User: The target is a phage tail assembly protein from Enterobacteriaceae.
Target sequence: MNKENVVTLDKPVVRGEQIIDQVTLMKPTAGTLRGVSLAAVANAEVDALIKVLPRMTAPMLTEQELAALELPDLVALAGKVVGFLSPSSAQ
Starting binder, a nanobody, numbered straight along the chain: EVQLVESGGGLVQPGGSLRLSCAASGGTISSAVIGWFRQAPGKEREFVAAIVVSRGRTAYADSVKGRFTISADNSKNTAYLQMNSLKPEDTAVYYCAKSERNRITDWGQGTLVTVSS

Predicted complex (target, then binder):
Amino acid sequence: MNKENVVTLDKPVVRGEQIIDQVTLMKPTAGTLRGVSLAAVANAEVDALIKVLPRMTAPMLTEQELAALELPDLVALAGKVVGFLSPSSAQ
Amino acid sequence: EVQLVESGGGLVQPGGSLRLSCAASGGTISSAVIGWFRQAPGKEREFVAAIVVSRGRTAYADSVKGRFTISADNSKNTAYLQMNSLKPEDTAVYYCAKSERNRITDWGQGTLVTVSS
């Protein structure tokens, strides 16, 4: 269960004396998406992902850290976000 | 618990090179992230470089990018920091650290690097 929602970053995020290489995605609610277009999230639009991911990552990734991700890592996170919106994954 | 021992520090002139080693015992580094940090006198300890040992993926502080190279040798359970084109501002105590699951679990005791003419 928890391994399904964990993304291992290809390139670690460094924050002070913390080296973050694993990020857990929390299941979103409608409140998680407040102020962000559901369609934009569903289409994996980068601006929408950067706004919503801080609300659903543990440890929390900031918008600045997300904007600096290499594309493979962003795509891995996006896949989890979009997966939560699919009817088949909701089961 | 893993024990980390740094070695290879010393006095070197500007433009010179040093290779630091971080030997681990009491556990493997193969599943860990190994980082190098440094602390100059009167300053906070700052990040230098990290390697995700299982994948060989690296990250560097902007101040050392292109001059320093981090690597790891699983067979020797050791990580390395090759430091080239050294500058006086690189003078610091260098620490290696082992990180797992986003937390540093072990620190070495440090090795002093002095870059001075």
Every structure and every outcome discussed here is computed by a prediction model; no assay has measured any of it.

User: The starting binder is the first parent sequence. Round one makes two edits, G35V in CDR1 and R55F in CDR2. Describe the predicted binding consequence.

Advisor: Decline. In the parent sequence, the binder's Arg55 forms a salt bridge with the target's Asp10, while Gly35 only grazes the target's Ile19. Val35 does pack against Ile19, but Phe55 finds no steady partner. The likely reason is charge: Phe has none to offer Asp10. The parent sequence stays as it was.

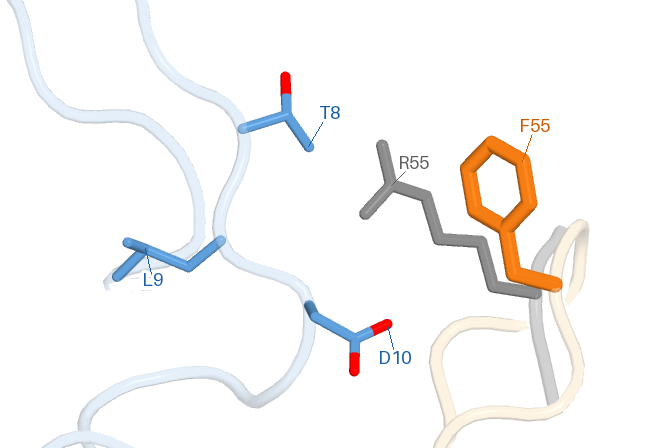
Close-up of R55F, with the old side chain in gray, the new one in orange and the target's residues, including Asp10, in blue. In every panel, a dashed line is a polar contact in that particular model; some don't hold up in repeat predictions, and the text doesn't count them.

User: Next come two CDR3 edits, S99N and N102Y. Do they improve or worsen predicted binding?

Advisor: They worsen it. Ser99 packs on the target's Ile19. Asn102 does much more: its backbone hydrogen-bonds to Gln18, its side chain hydrogen-bonds to the backbone of Asp21 and Gln22, and it rests on Ile20. With both edits in place, the model no longer settles on a docked position, so there are no new contacts to read. Tyr is much bulkier than Asn, which may be too much for this spot, but Asn99 could share the blame. Neither edit is kept.

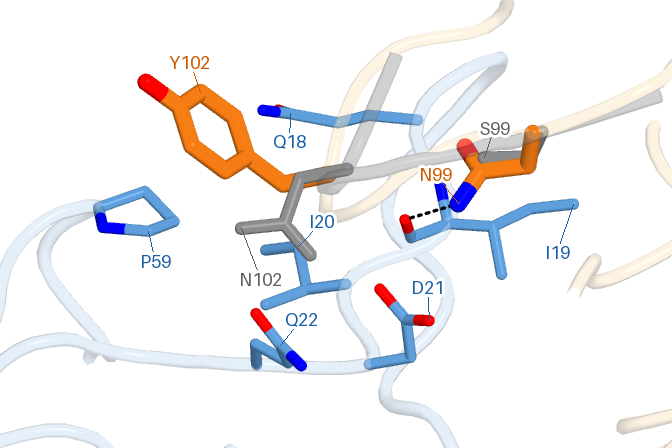
Close-up of S99N and N102Y, with the target's Gln18, Ile20, Asp21 and Gln22 among the residues drawn.

User: So the parent sequence is still the starting binder. How does the pair V33L and R55Y alter the predicted interaction?

Advisor: The interaction is greatly diminished. Val33, in CDR1, packs on the target's Ile19 and Asp21, and Arg55 holds its salt bridge with Asp10. The variant has no reliable docked position. Tyr55, like Phe55 before it, lacks the positive charge that pairs with Asp10, which probably contributes. How much the larger Leu33 matters can't be separated out. The parent sequence is unchanged.

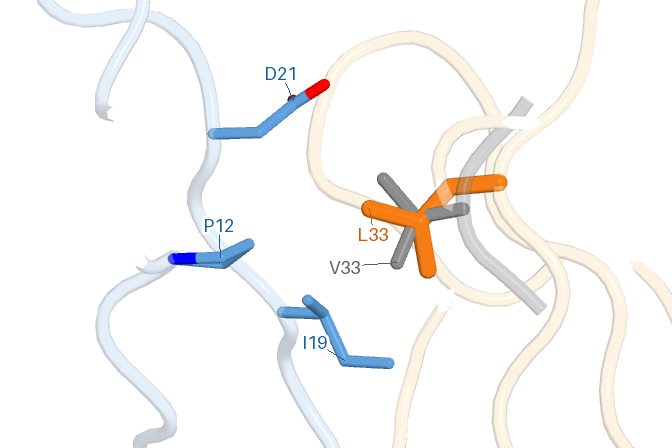
Close-up of V33L, with the target's Pro12, Ile19 and Asp21.

User: Suppose V33E, G35M and N102K were all present. Would this be a poorer binder by prediction?

Advisor: Yes, a much poorer one. Val33 and Gly35 both face the target's Ile19, closely and loosely respectively, and Asn102 carries its set of hydrogen bonds. The model can't place the triple variant with confidence. One plausible reason is that Glu33 brings a negative charge to a site lined by greasy Ile19 and negatively charged Asp21. Three edits arrived together, though, so none can be singled out, and none is carried forward.

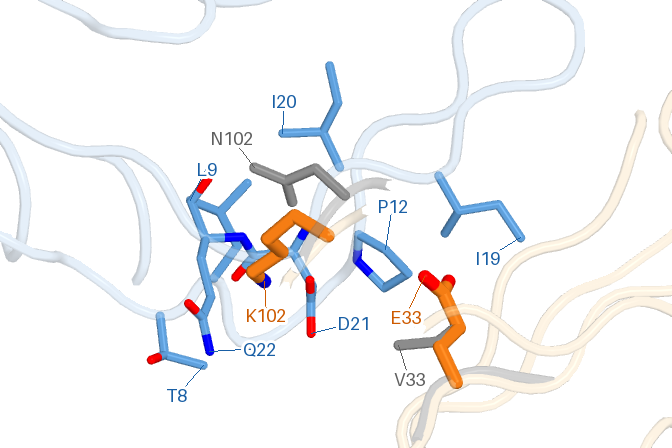
Close-up of V33E and N102K, the variant laid onto the earlier design's pose, with the target's Ile19, Ile20 and Asp21 among the residues drawn.

User: I'm tempted to drop the next variant from the panel: V52L and T58L in CDR2, with S99A in CDR3. Would that mean missing a better predicted binder?

Advisor: No, drop it; predicted binding falls sharply. Val52 packs on the target's Pro12, Thr58 only brushes Lys11, and Ser99 packs on Ile19. Afterwards the docked position is too uncertain to interpret. These look like modest swaps, and the contacts don't explain why the loss is so large. The parent sequence stands.

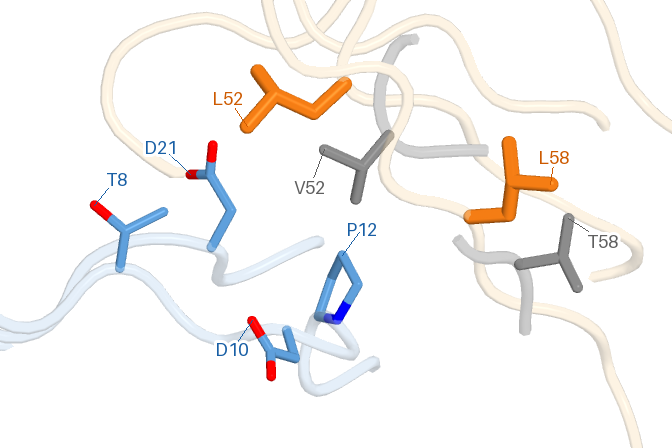
Close-up of V52L and T58L, with the target's Thr8, Asp10, Pro12 and Asp21.

User: Back to CDR3, with R101S and N102I. A verdict on the predicted effect?

Advisor: Decline, and a large one. Arg101 has only light contact with the target's Asp21 and Gln22, whereas Asn102 is bonded to that same stretch. The model finds no dependable placement for the variant. Ile has no polar group in its side chain, so it can't replace the hydrogen bonds Asn102 makes to the backbone of Asp21 and Gln22. That probably hurts, with Ser101 a possible accomplice. Both edits are discarded.

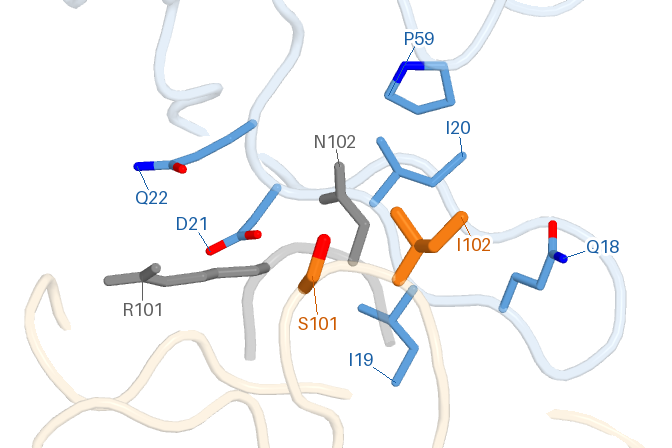
Close-up of R101S and N102I, with the target's Gln18, Ile20, Asp21 and Gln22 among the residues drawn.

User: Does G35E together with R55S improve or worsen predicted binding?

Advisor: It worsens it, by a wide margin. Position 35 sits beside the target's Ile19, and position 55 faces Asp10. No trustworthy docked position emerges. Both changes look unfavorable on charge: Glu35 puts one next to a greasy residue, and Ser55 removes the one that pairs with Asp10. The parent sequence is still the starting binder.

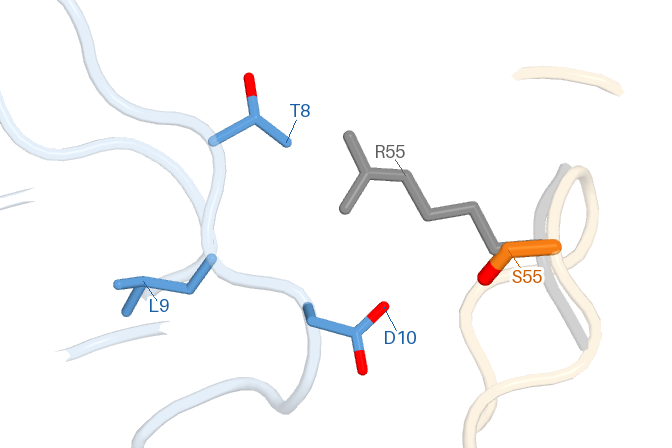
Close-up of R55S, the variant laid onto the earlier design's pose, with the target's Thr8, Leu9 and Asp10.

User: What about G35D with R55K, which keeps a positive charge at 55? How is the predicted interaction altered?

Advisor: It is strongly diminished. Lys55 could in principle still pair with the target's Asp10, yet the model can't place this variant reliably either. Asp35 may be the problem, since it sets a negative charge beside Ile19. Lys55 was never tried without it, so whether Lys can stand in for Arg remains open. Neither edit is adopted.

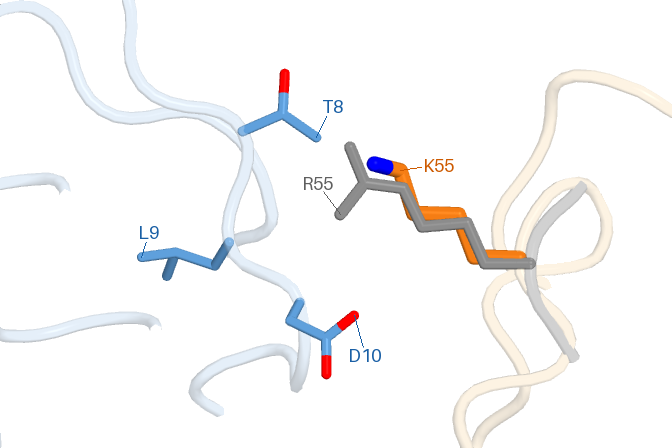
Close-up of R55K, the variant laid onto the earlier design's pose, with the target's Thr8, Leu9 and Asp10.

User: Suppose G35A and E100V were present, the second in CDR3. Would this be a poorer binder by prediction?

Advisor: No, a better one. The contacts don't say why. Ala35 grazes the target's Ile19 just as Gly35 did, and position 100 has no steady target contact before or after. What can be said is that Ala is a far smaller change than the Val, Met, Glu and Asp tried at 35. Both edits are carried forward, and the parent sequence now has Ala35 and Val100.

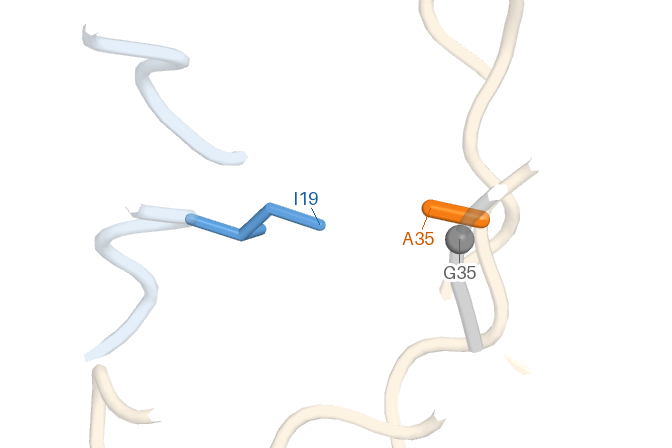
Close-up of G35A, with the target's Ile19.

User: From that new parent sequence, the next variant has I34M in CDR1 plus V52I and R57G in CDR2. If I dropped it, would I miss a better predicted binder?

Advisor: Yes, keep it; it is predicted to bind better. Arg57 gives up salt bridges with the target's Asp10 and Glu70, and Gly57 makes only faint contact. Meanwhile Ile52 packs on Lys11, Pro12 and Asp21, where Val52 reached only Pro12. Ile's extra bulk may help there. Arg55 still pairs with Asp10 and also packs on Thr8. Met34 touches nothing on the target, and the three effects can't be separated. All three edits join the parent sequence.

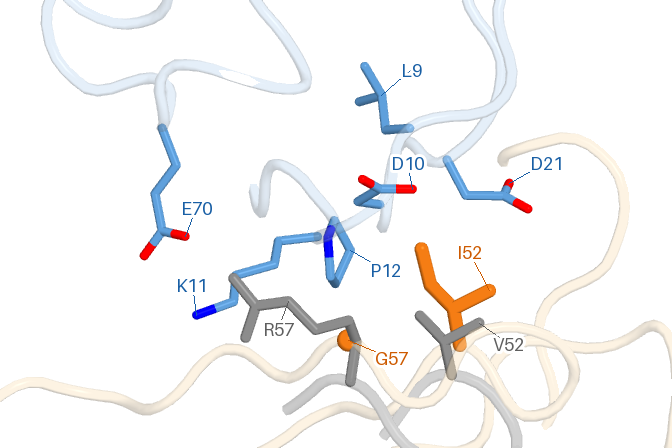
Close-up of V52I and R57G, with the target's Asp10, Lys11, Pro12, Asp21 and Glu70 among the residues drawn.

User: Now I52R and R55Y, which move the arginine from 55 to 52. One word?

Advisor: Decline, by prediction. Arg52 does form a salt bridge with the target's Asp21 and packs on Thr8, but it leaves Lys11 and Pro12. Tyr55 barely meets Asp10, where Arg55 had a salt bridge. The new charge pair apparently doesn't repay what is lost. Ala50 also loses its packing on Ile19. The parent sequence keeps Ile52 and Arg55.

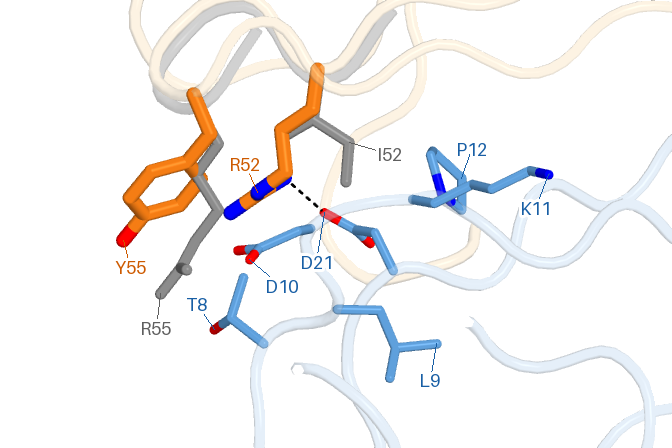
Close-up of I52R and R55Y, with the target's Asp10, Lys11, Pro12 and Asp21 among the residues drawn.

User: Two aromatics next, A50Y and I52Y, both in CDR2. Do they improve or worsen predicted binding?

Advisor: They improve it. Ala50 packed only on the target's Ile19. Tyr50 covers Lys11, Pro12, Val14 and Ile19, and its side chain hydrogen-bonds to the backbone of Pro12. Tyr52 packs on Thr8, Pro12 and Asp21 and hydrogen-bonds to Asp21. A few neighboring contacts are lost, including Phe37 on Ile19. Tyr probably suits this surface because it offers both a broad ring and a polar group. Both edits enter the parent sequence.

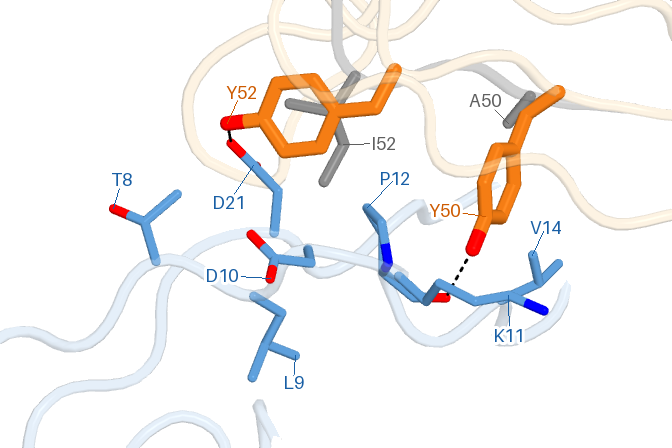
Close-up of A50Y and I52Y, with the target's Lys11, Pro12, Val14 and Asp21 among the residues drawn.

User: And Y50A with Y52T, shrinking both? How does the predicted interaction change?

Advisor: The interaction is diminished. Ala50 merely touches the target's Pro12, and Thr52 is left with one side-chain hydrogen bond, to the backbone of Asp10. Val33 regains Asp21 and Phe37 regains Ile19, but that seems not to compensate. Loss of side-chain size is the likely cause. Both tyrosines stay in the parent sequence.

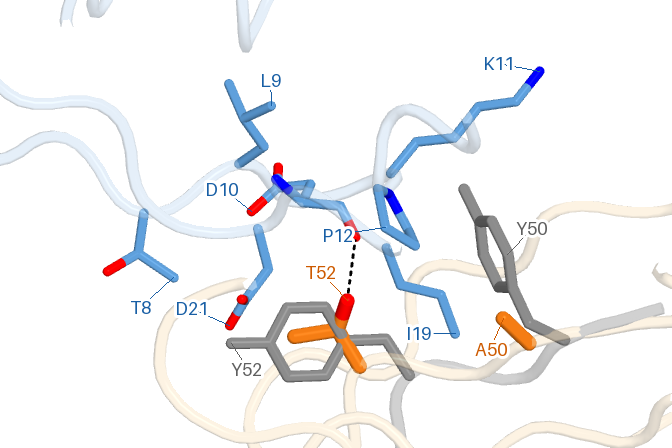
Close-up of Y50A and Y52T, with the target's Asp10, Pro12, Ile19 and Asp21 among the residues drawn.

User: Suppose Y50V and N102F were present. Would the variant be a poorer binder by prediction?

Advisor: Yes, far poorer. Tyr50 spans Lys11 to Ile19 on the target, and Asn102 now bonds through its backbone to both Gln18 and Asp21 as well as through its side chain. The model loses its confident placement. Val and Phe side chains can't form hydrogen bonds, so those made by Tyr50 and Asn102 would go, a probable factor. The parent sequence is unchanged.

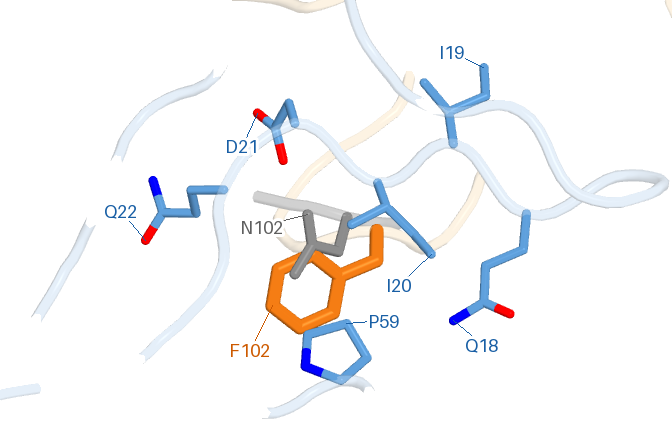
Close-up of N102F, with the target's Gln18, Ile20, Asp21 and Gln22 among the residues drawn.

User: Should I drop the trio V33T, Y50Q and Y52F, or would that lose a better predicted binder?

Advisor: Drop it; predicted binding is much worse. This time the docked position is readable. Thr33 still packs on the target's Ile19. Gln50 keeps the hydrogen bond to the backbone of Pro12 but loses Lys11, Val14 and Ile19. Phe52 packs widely, from Thr8 to Asp21, yet has no hydroxyl to bond with Asp21. The reduced coverage at 50 and the missing bond at 52 may both count. None of the three is kept.

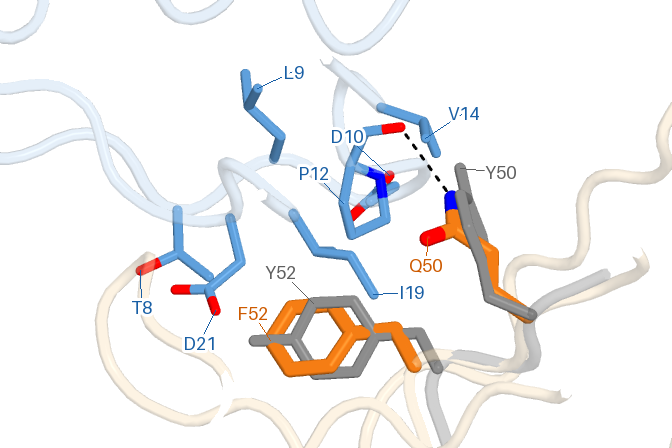
Close-up of Y50Q and Y52F, with the target's Pro12, Val14, Ile19 and Asp21 among the residues drawn.

User: Y52R and S99D, then. A verdict on the predicted consequence?

Advisor: Decline, a steep one. Arg52 gains a salt bridge with the target's Asp21 and packs on Gln22, but the whole binder shifts. Asp99 only skims Ile19, Val33 lets go of Ile19, and Tyr50 loses its hydrogen bond to Pro12. A charged Asp beside greasy Ile19 is a poor match and may contribute. The parent sequence keeps Tyr52 and Ser99.

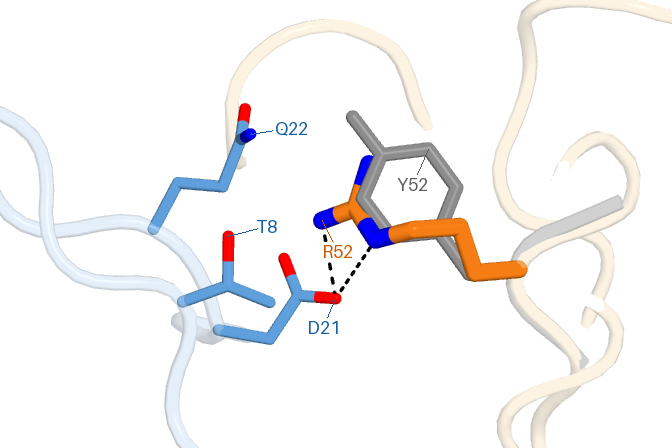
Close-up of Y52R, the old binder laid onto the new pose, with the target's Thr8, Asp21 and Gln22.

User: Three CDR3 edits: S99T, R101H and N102S. Do they improve or worsen predicted binding?

Advisor: They worsen it, markedly. Thr99 hardly contacts the target's Ile19. His101 trades a backbone hydrogen bond to Asp21 for side-chain contact with Gln22. Ser102 keeps several hydrogen bonds around Asp21 and Gln22 but loses the one to Gln18 and the packing on Ile20 and Gln22. Ser is smaller than Asn, which probably explains the lost packing. All three edits are set aside.

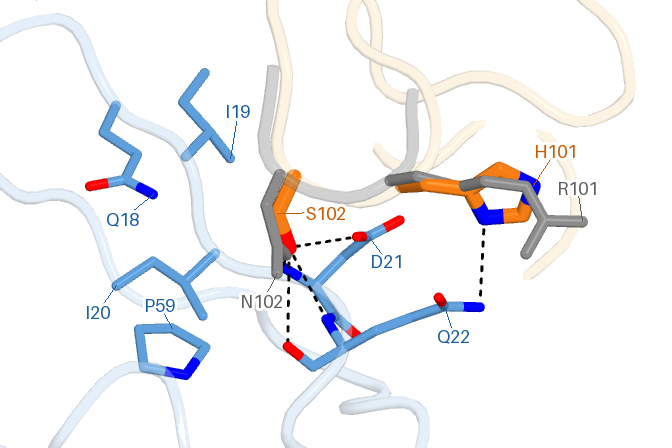
Close-up of R101H and N102S, with the target's Gln18, Ile20, Asp21 and Gln22 among the residues drawn.

User: Y50K, V100T and I104F: how do they alter the predicted interaction?

Advisor: It is heavily diminished, with no dependable docked position. Val100 and Ile104 only brush the target's Asp21 and Glu17, so Tyr50 has the most to lose. Lys50 gives up the aromatic ring and brings a positive charge near the target's Lys11, a likely handicap, though the other two edits may add to it. The parent sequence stands.

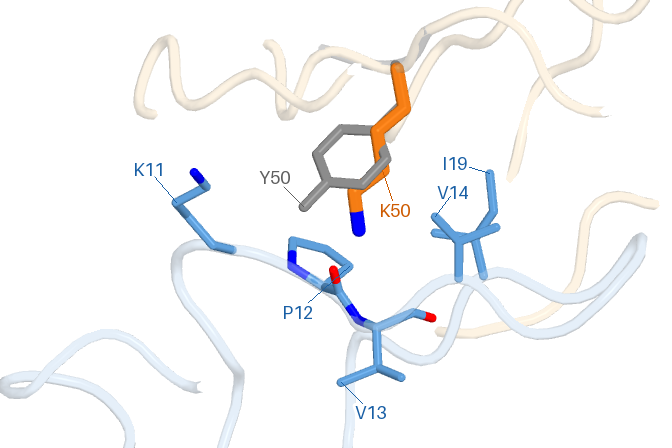
Close-up of Y50K, the variant laid onto the earlier design's pose, with the target's Lys11, Pro12, Val14 and Ile19 among the residues drawn.

User: That was the last round. Which design is best overall?

Advisor: The parent sequence from the two-tyrosine round, carrying G35A, E100V, I34M, V52I then I52Y, R57G and A50Y. It is predicted to be far better than the starting binder, with a confident docked position.
Final binder: EVQLVESGGGLVQPGGSLRLSCAASGGTISSAVMAWFRQAPGKEREFVAYIYVSRGGTAYADSVKGRFTISADNSKNTAYLQMNSLKPEDTAVYYCAKSVRNRITDWGQGTLVTVSS

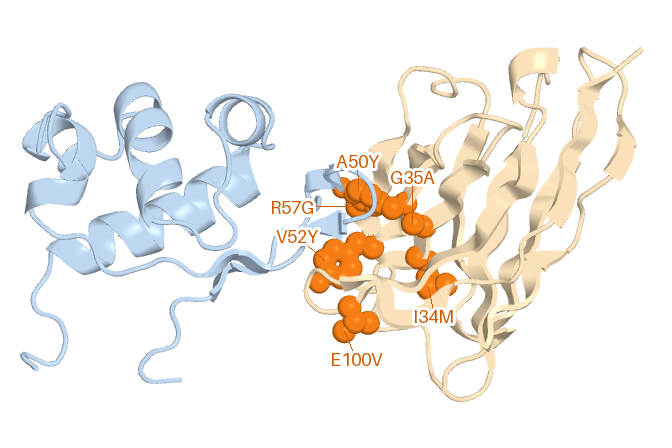
The whole final complex, target in pale blue and binder in pale orange, with the side chains that differ from the start shown as orange spheres.

User: So what does this target want from a binder?

Advisor: The predictions favor Tyr at 50 and 52, laid over the target's Lys11, Pro12 and neighboring residues, with hydrogen bonds to Pro12 and Asp21. Ala, Val, Gln and Lys at 50, and Thr, Phe and Arg at 52, all appear in variants that fall behind the tyrosine pair. At 55 they favor Arg, facing Asp10; Phe, Tyr, Ser and Lys all sit in losing variants, Lys only beside a doubtful partner.

In CDR3, Asn102 looks hard to replace: it is compact and polar, and it bonds along Gln18, Asp21 and Gln22. Tyr, Lys, Ile, Phe and Ser all coincide with declines. Near Ile19, the predictions favor Val33, Ser99 and a small residue at 35, and give no support to acidic side chains at any of the three. Phe37, Arg45, Phe47 and Trp107 also touch the target, around Val14 and Glu17, but they were never edited, so their importance is untested.

One caution covers all of this: every round combined edits, so these are patterns across variants, not proof about any single residue.